Designing a minibinder for XIAO

The target is the probable inactive leucine-rich repeat receptor kinase XIAO.

Target sequence: MFSGPISRGILALAQLKHLNVSFNQLTAIEVNNYFRSWSPLQVLDAQGNRLHGHLPVKLVNFERLAVINLAYNGLTGRIPMAYGLRLGRPWRILFLDDNFLSGRLPPQFNSSMVRIRGSLANNCLMCPINIPLCRGGQRLALGCISEIDGN

Starting binder: NKKRKREIKRMLTKIITQIVLLEMAIEDLKDKSSKKGASGMSSTTIEVIVKLKRAIEKLEKMYDELDEELDELD

In silico complex, binder last:
Amino acid sequence: MFSGPISRGILALAQLKHLNVSFNQLTAIEVNNYFRSWSPLQVLDAQGNRLHGHLPVKLVNFERLAVINLAYNGLTGRIPMAYGLRLGRPWRILFLDDNFLSGRLPPQFNSSMVRIRGSLANNCLMCPINIPLCRGGQRLALGCISEIDGN
Amino acid sequence: NKKRKREIKRMLTKIITQIVLLEMAIEDLKDKSSKKGASGMSSTTIEVIVKLKRAIEKLEKMYDELDEELDELD
Repeated sequence: MFSGPISRGILALAQLKHLNVSFNQLTAIEVNNYFRSWSPLQVLDAQGNRLHGHLPVKLVNFERLAVINLAYNGLTGRIPMAYGLRLGRPWRILFLDDNFLSGRLPPQFNSSMVRIRGSLANNCLMCPINIPLCRGGQRLALGCISEIDGN
Repeated sequence: NKKRKREIKRMLTKIITQIVLLEMAIEDLKDKSSKKGASGMSSTTIEVIVKLKRAIEKLEKMYDELDEELDELD
């Protein structure tokens, strides 16, 4: 449907509950510094795009956001520690699989008290298989080719 | 097979997202009824919840069938 970035104005729309832009050619998600605690956004699905760079920390500012799908992109860097505080509060689905995320997980991902669906598979994470979101494993070192150039 | 596997994984993701949205709708209906106190849920609200649960059951069956197909492509 779209190319280029998802503008912060779209994400701030007062009536937008569900944004599904999956399987397009989008390159970024712009979340401004003015978080909207009154935002009705519940679903952000941008899987299968050309997103690159780091996960946006400010997604945690959407107080009603429950479903996040950013799978099948080119995202890199660590999972922000702040994401751990949102698991189950109110995040119910987190798909980040099939990117190039790296590093350690926020400690809340290892809690048996958190009920969240989704996947972290096929990244470059330190993601023990006994953690439910880590099922499916991680890329082999060769599959993390961007690590050689900039990791 | 590789292209078909990717298509199935996309469909599975969409199905589980829809299931969660329906579960949230059911929870919202129950929360509104609970906040209205002792009068509880109307028969109309109960009927809507039953229909939503049946839709979830159908989606779960579709999920299982696609997941089996995915396993067979290995």

Every structure and every change in binding described here is computed, not measured.

1. Is E to K at position 27, in the binder's first helix, a neutral edit as far as binding goes? No, it is predicted to be detrimental. Neither design can be placed reliably on the target, so contacts cannot explain this charge reversal's effect. The starting binder remains the incumbent, the best design so far.

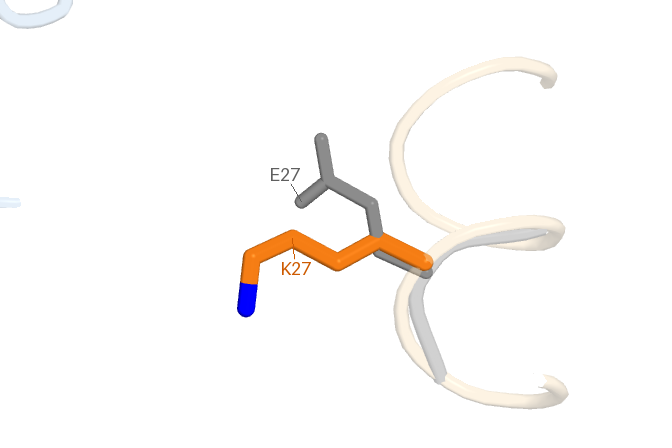
E to K at position 27 in superimposed designs, old side chain gray and new orange, with no target residue (blue elsewhere) near enough to draw. In every panel, a dashed line is a polar contact in that particular model; only those that persist from model to model count as bonds in the text.

2. Can you tell whether K to L at position 9, T to S at 13 and M to I at 62 together improve or worsen binding? They improve predicted binding, and this mutant becomes the incumbent. A definite pose emerges: on the first helix, L9 rests against target Y72 and S13 hydrogen-bonds to target D45. I62, on the second helix, makes no lasting contact. No single edit can be credited.

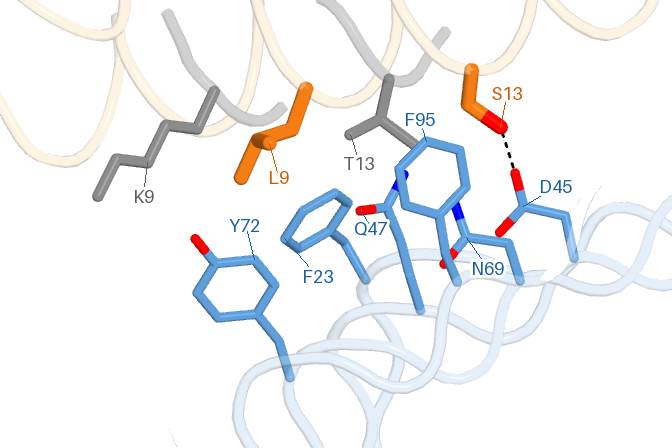
The edits at positions 9 and 13, with target F23, D45, Y72 and F95.

3. Would K to R at position 5 and L to Y at 70, in opposite helices, help or hurt the interaction? They are predicted to help, and both are kept. Neither old residue holds a contact, whereas R5 grazes target G136 and Y70 lies against target R135, a pairing that suits an aromatic ring. Binder R6 also gains a salt bridge to target D98 and binder L9 settles against target D97 and S119, although binder E27 loses its bridge to target R92.

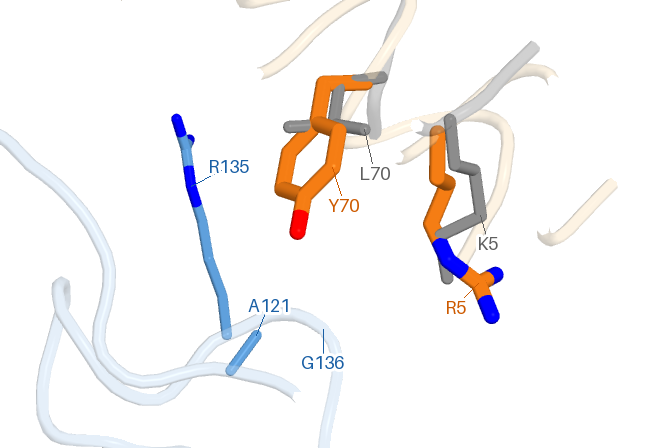
The edits at positions 5 and 70 in superimposed designs, with target A121, R135 and G136.

4. Is M to N at position 24, in the first helix, neutral for binding? No, it is predicted to be highly detrimental and is discarded. M24 nestles against target Q42 and A66, while the mutant has no reliable pose. Short, polar asparagine probably cannot replace methionine's long, nonpolar surface.

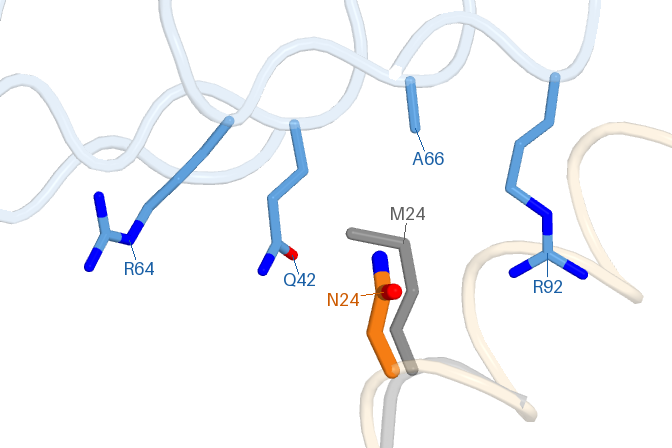
M to N at position 24 in superimposed designs, with target Q42, R64, A66 and R92.

5. Do R to Y at position 6, L to F at 9 and D to S at 67 improve or worsen binding? They greatly worsen predicted binding, so the incumbent stays. Binder R6 and D67 normally form salt bridges to target D98 and R135, and L9 fits against target D97 and S119. The mutant cannot be placed with confidence, perhaps because of the lost charges, the bulkier ring at 9, or both.

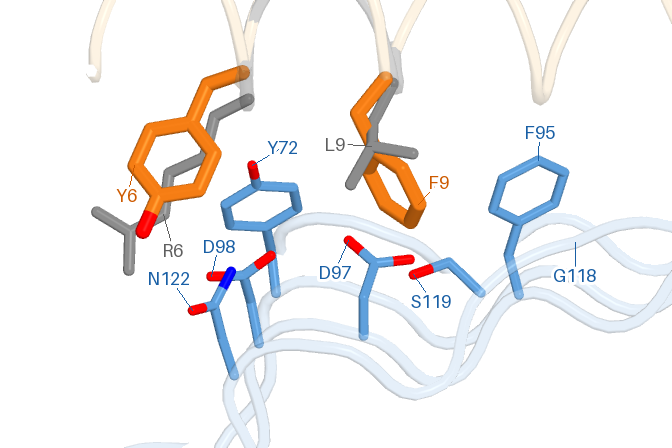
The edits at positions 6 and 9 in superimposed designs, with target Y72, D97, D98 and S119.

6. Would L to I at position 21, in the first helix, help or hurt? It helps in the prediction and is carried forward. Leucine meets only target H18, while isoleucine also reaches target V43, and binder E27 regains its bridge to target R92. Branching nearer the backbone may fit these strand residues better.

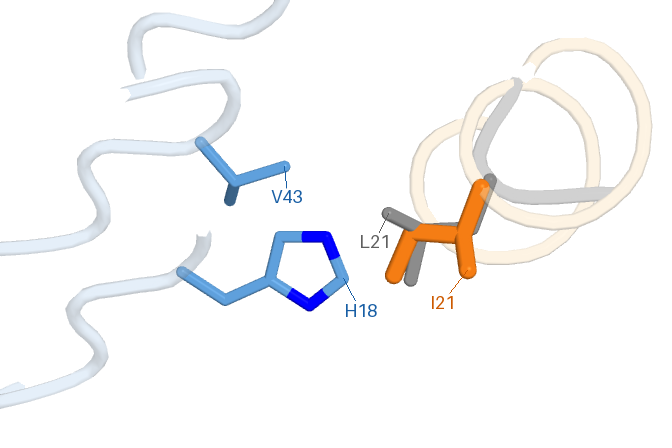
L to I at position 21, with target H18 and V43.

7. Are R to K at position 10, I to V at 21 and D to P at 74 neutral together? No, they are computed to be detrimental and are dropped. K10 loses arginine's packing against target F23 and Y72, and the smaller V21 keeps target H18 but misses V43. At the binder's tail, P74 gives up light contact with target R135 and G136. Binder E27's bridge also goes, leaving several possible causes.

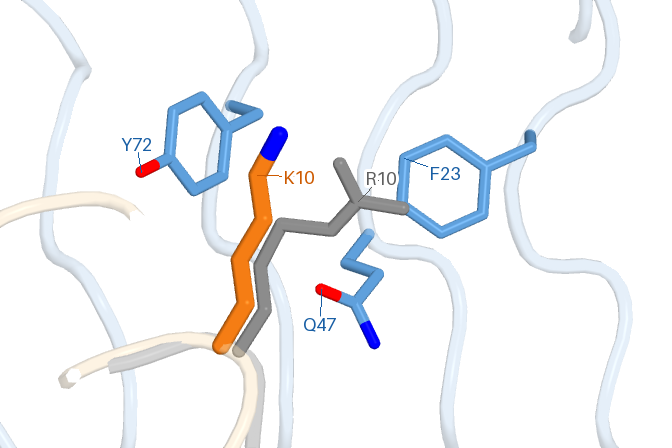
R to K at position 10, with target F23, Q47 and Y72.

8. Can you tell whether V to A at position 20, in the first helix, improves or worsens binding? Neither; the prediction looks neutral, and the incumbent stays. Valine sits against target V67, R92 and I93, which alanine only brushes, so snug packing here seems dispensable.

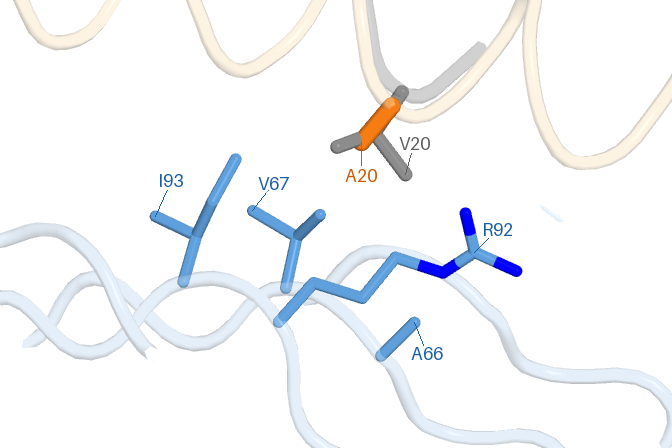
V to A at position 20, with target A66, V67, R92 and I93.

9. Would R to N at position 6, early in the first helix, help or hurt? Neither, really: predicted binding is similar, and R6 stays. Asparagine loses the salt bridge to target D98 but still lies against target Y72, adds hydrogen bonds to target Y72 and N122, and removes a positive charge near target R139. These effects may cancel.

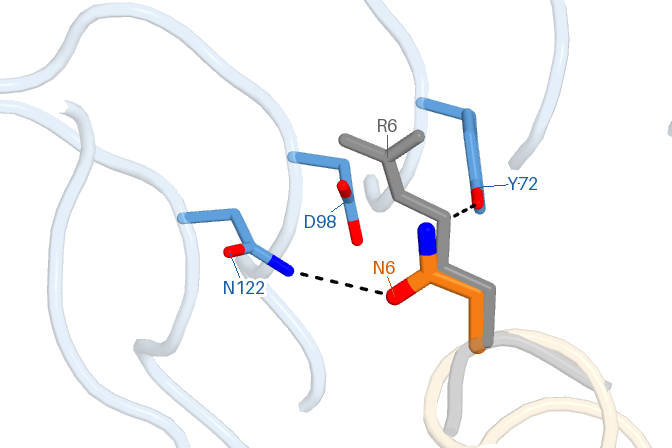
R to N at position 6, with target Y72, D98 and N122.

10. Are L to S at position 9, L to Q at 12 and D to S at 28, all in the first helix, neutral? No, predicted binding is far worse, and none is kept. L9's packing against target D97 and S119, L12's light touch on target F95 and R135, and D28's bridge to target K17 all vanish. Binder T17 also leaves target V67. The uncharged polar replacements apparently offer nothing in return.

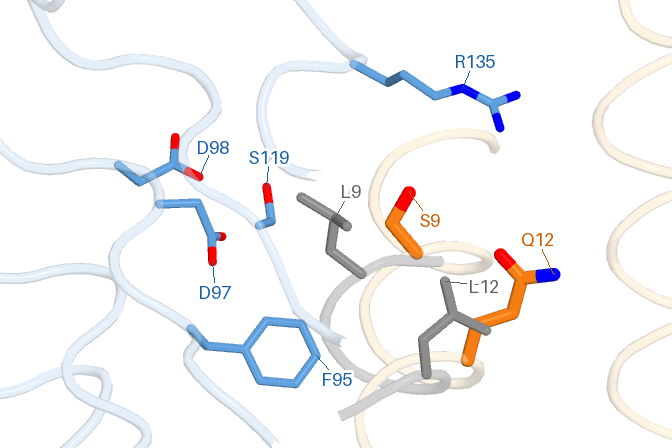
The edits at positions 9 and 12, with target F95, D97, S119 and R135.

11. Does I to L at position 16, midway along the first helix, improve or worsen binding? It improves modelled binding, giving a new incumbent. Both isomers contact target I93, F95 and R117, but binder D28 gains a salt bridge to target R64. Leucine's shape may seat the helix better on this largely nonpolar patch.

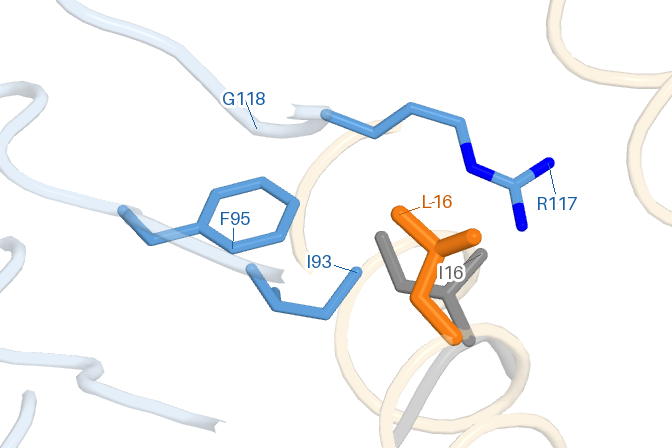
I to L at position 16, with target I93, F95, R117 and G118.

12. Would R to H at position 10, in the first helix, help or hurt? Neither, according to the prediction, so R10 stays. Arginine only skims target F23, whereas histidine presses against it and hydrogen-bonds to target Q47. Binder S13 also gains a hydrogen bond to target N69. The contacts do not explain why no benefit follows.

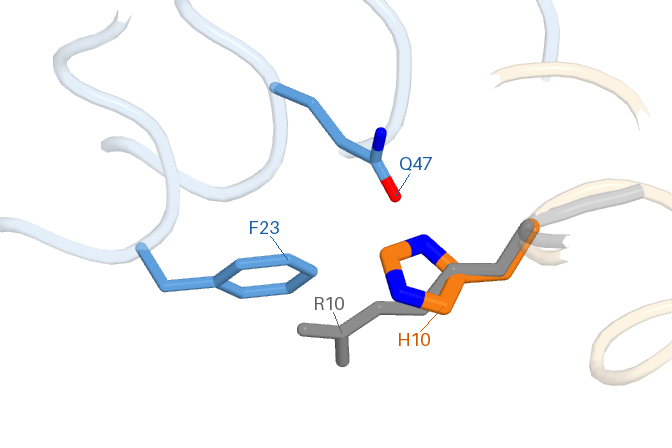
R to H at position 10, with target F23 and Q47.

13. Are L to F at position 12, E to A at 23 and E to L at 60 neutral together? No, they are predicted to be very detrimental and are rejected. F12 contacts target F95 more fully than leucine does, but E23's salt bridge to target R92 and E60's to target R117 disappear. Binder V20 and E27 also let go of R92, and binder Y63 of R117. Leaving these arginines without acidic partners probably outweighs the added packing.

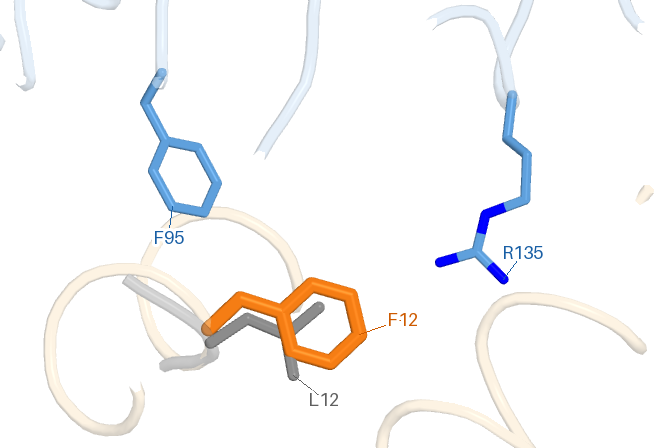
L to F at position 12, with target F95 and R135.

14. Can you tell whether M to N at position 24 improves or worsens the present incumbent's binding? It sharply worsens predicted binding, so M24 stays. Without methionine against target Q42 and A66, the pose again becomes uncertain, suggesting that the intervening gains cannot replace this contact.

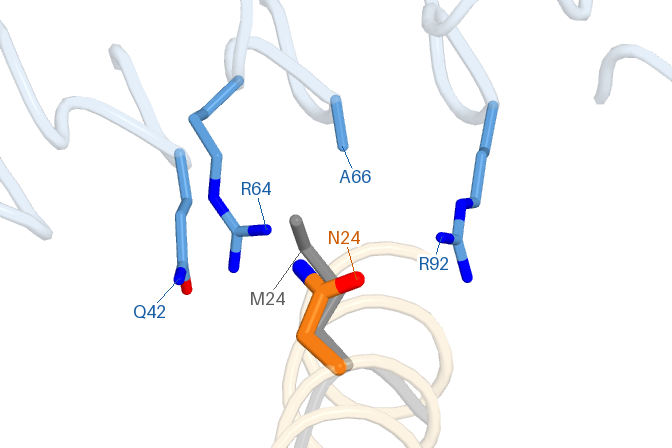
M to N at position 24 in superimposed designs, beside target Q42, R64, A66 and R92.

15. Would V to I at position 20, I to T at 21 and D to Y at 28 help or hurt? They are expected to hurt, and the incumbent stands. I20 keeps valine's partners, but the smaller, polar T21 loses target V43, and Y28 cannot keep the salt bridge to target R64. Binder M24 also slips off target A66, and binder E27 off target R92. No edit can be blamed alone.

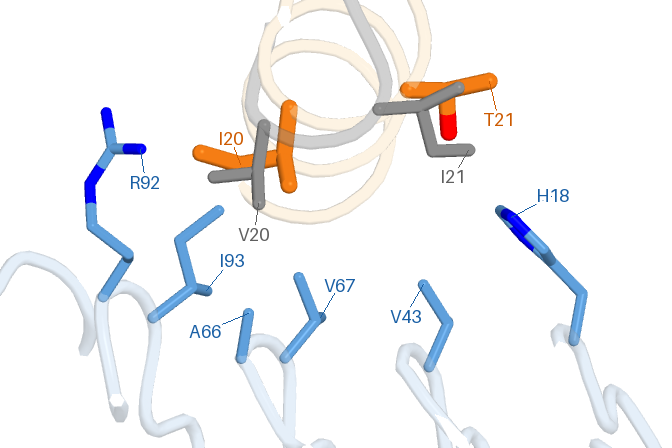
The edits at positions 20 and 21, with target H18, V43, V67, R92 and I93.

16. Are K to E at position 2 and K to D at 32, at opposite ends of the first helix, neutral? Yes, they are predicted to be neutral, and neither is kept. Both lysines and D32 lack steady contacts, and E2 merely grazes target N122. Binder R10 gains contacts with target Q47, Y72 and D97, without evident benefit.

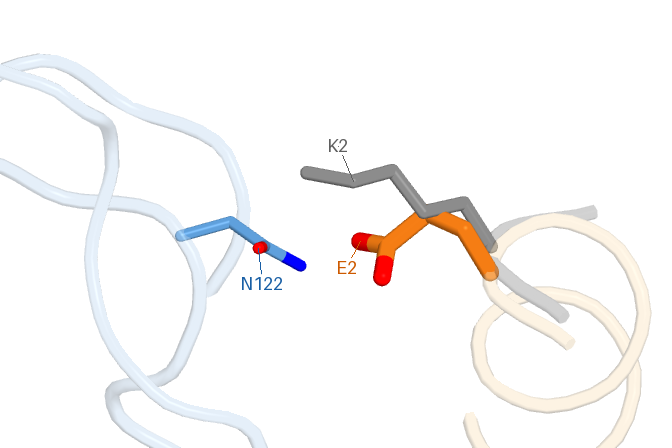
K to E at position 2, with target N122.

The best design is mutant 11, which accumulates the edits of mutants 2, 3 and 6 and is predicted to bind far better than the start, with a confidently modelled interface.

Final binder: NKKRRREILRMLSKILTQIVILEMAIEDLKDKSSKKGASGMSSTTIEVIVKLKRAIEKLEKIYDELDEEYDELD

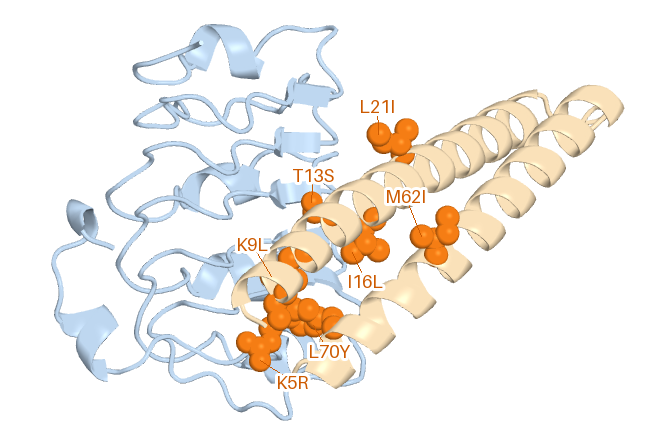
The final complex, with the target pale blue, the binder pale orange and side chains that differ from the start as orange spheres.

The predictions favor a first helix with nonpolar side chains of particular shapes: leucine at 16 against target I93 and F95, isoleucine at 21 against target H18 and V43, and methionine at 24 against target Q42 and A66. Single edits support these three choices, while L9, S13 and Y70 have support only in combination.

They also favor acidic partners for the target's arginines: binder E23 and E27 for R92, D28 for R64, E60 for R117, and D67 and D71 for R135, with binder Y63 and Y70 lying against the last two arginines. Binder positions 2, 6, 10, 20 and 32 tolerate some change, and extra contacts alone need not help. The predictions argue against asparagine at 24 and, less directly, against smaller side chains at 21 or removing the acids that face those arginines.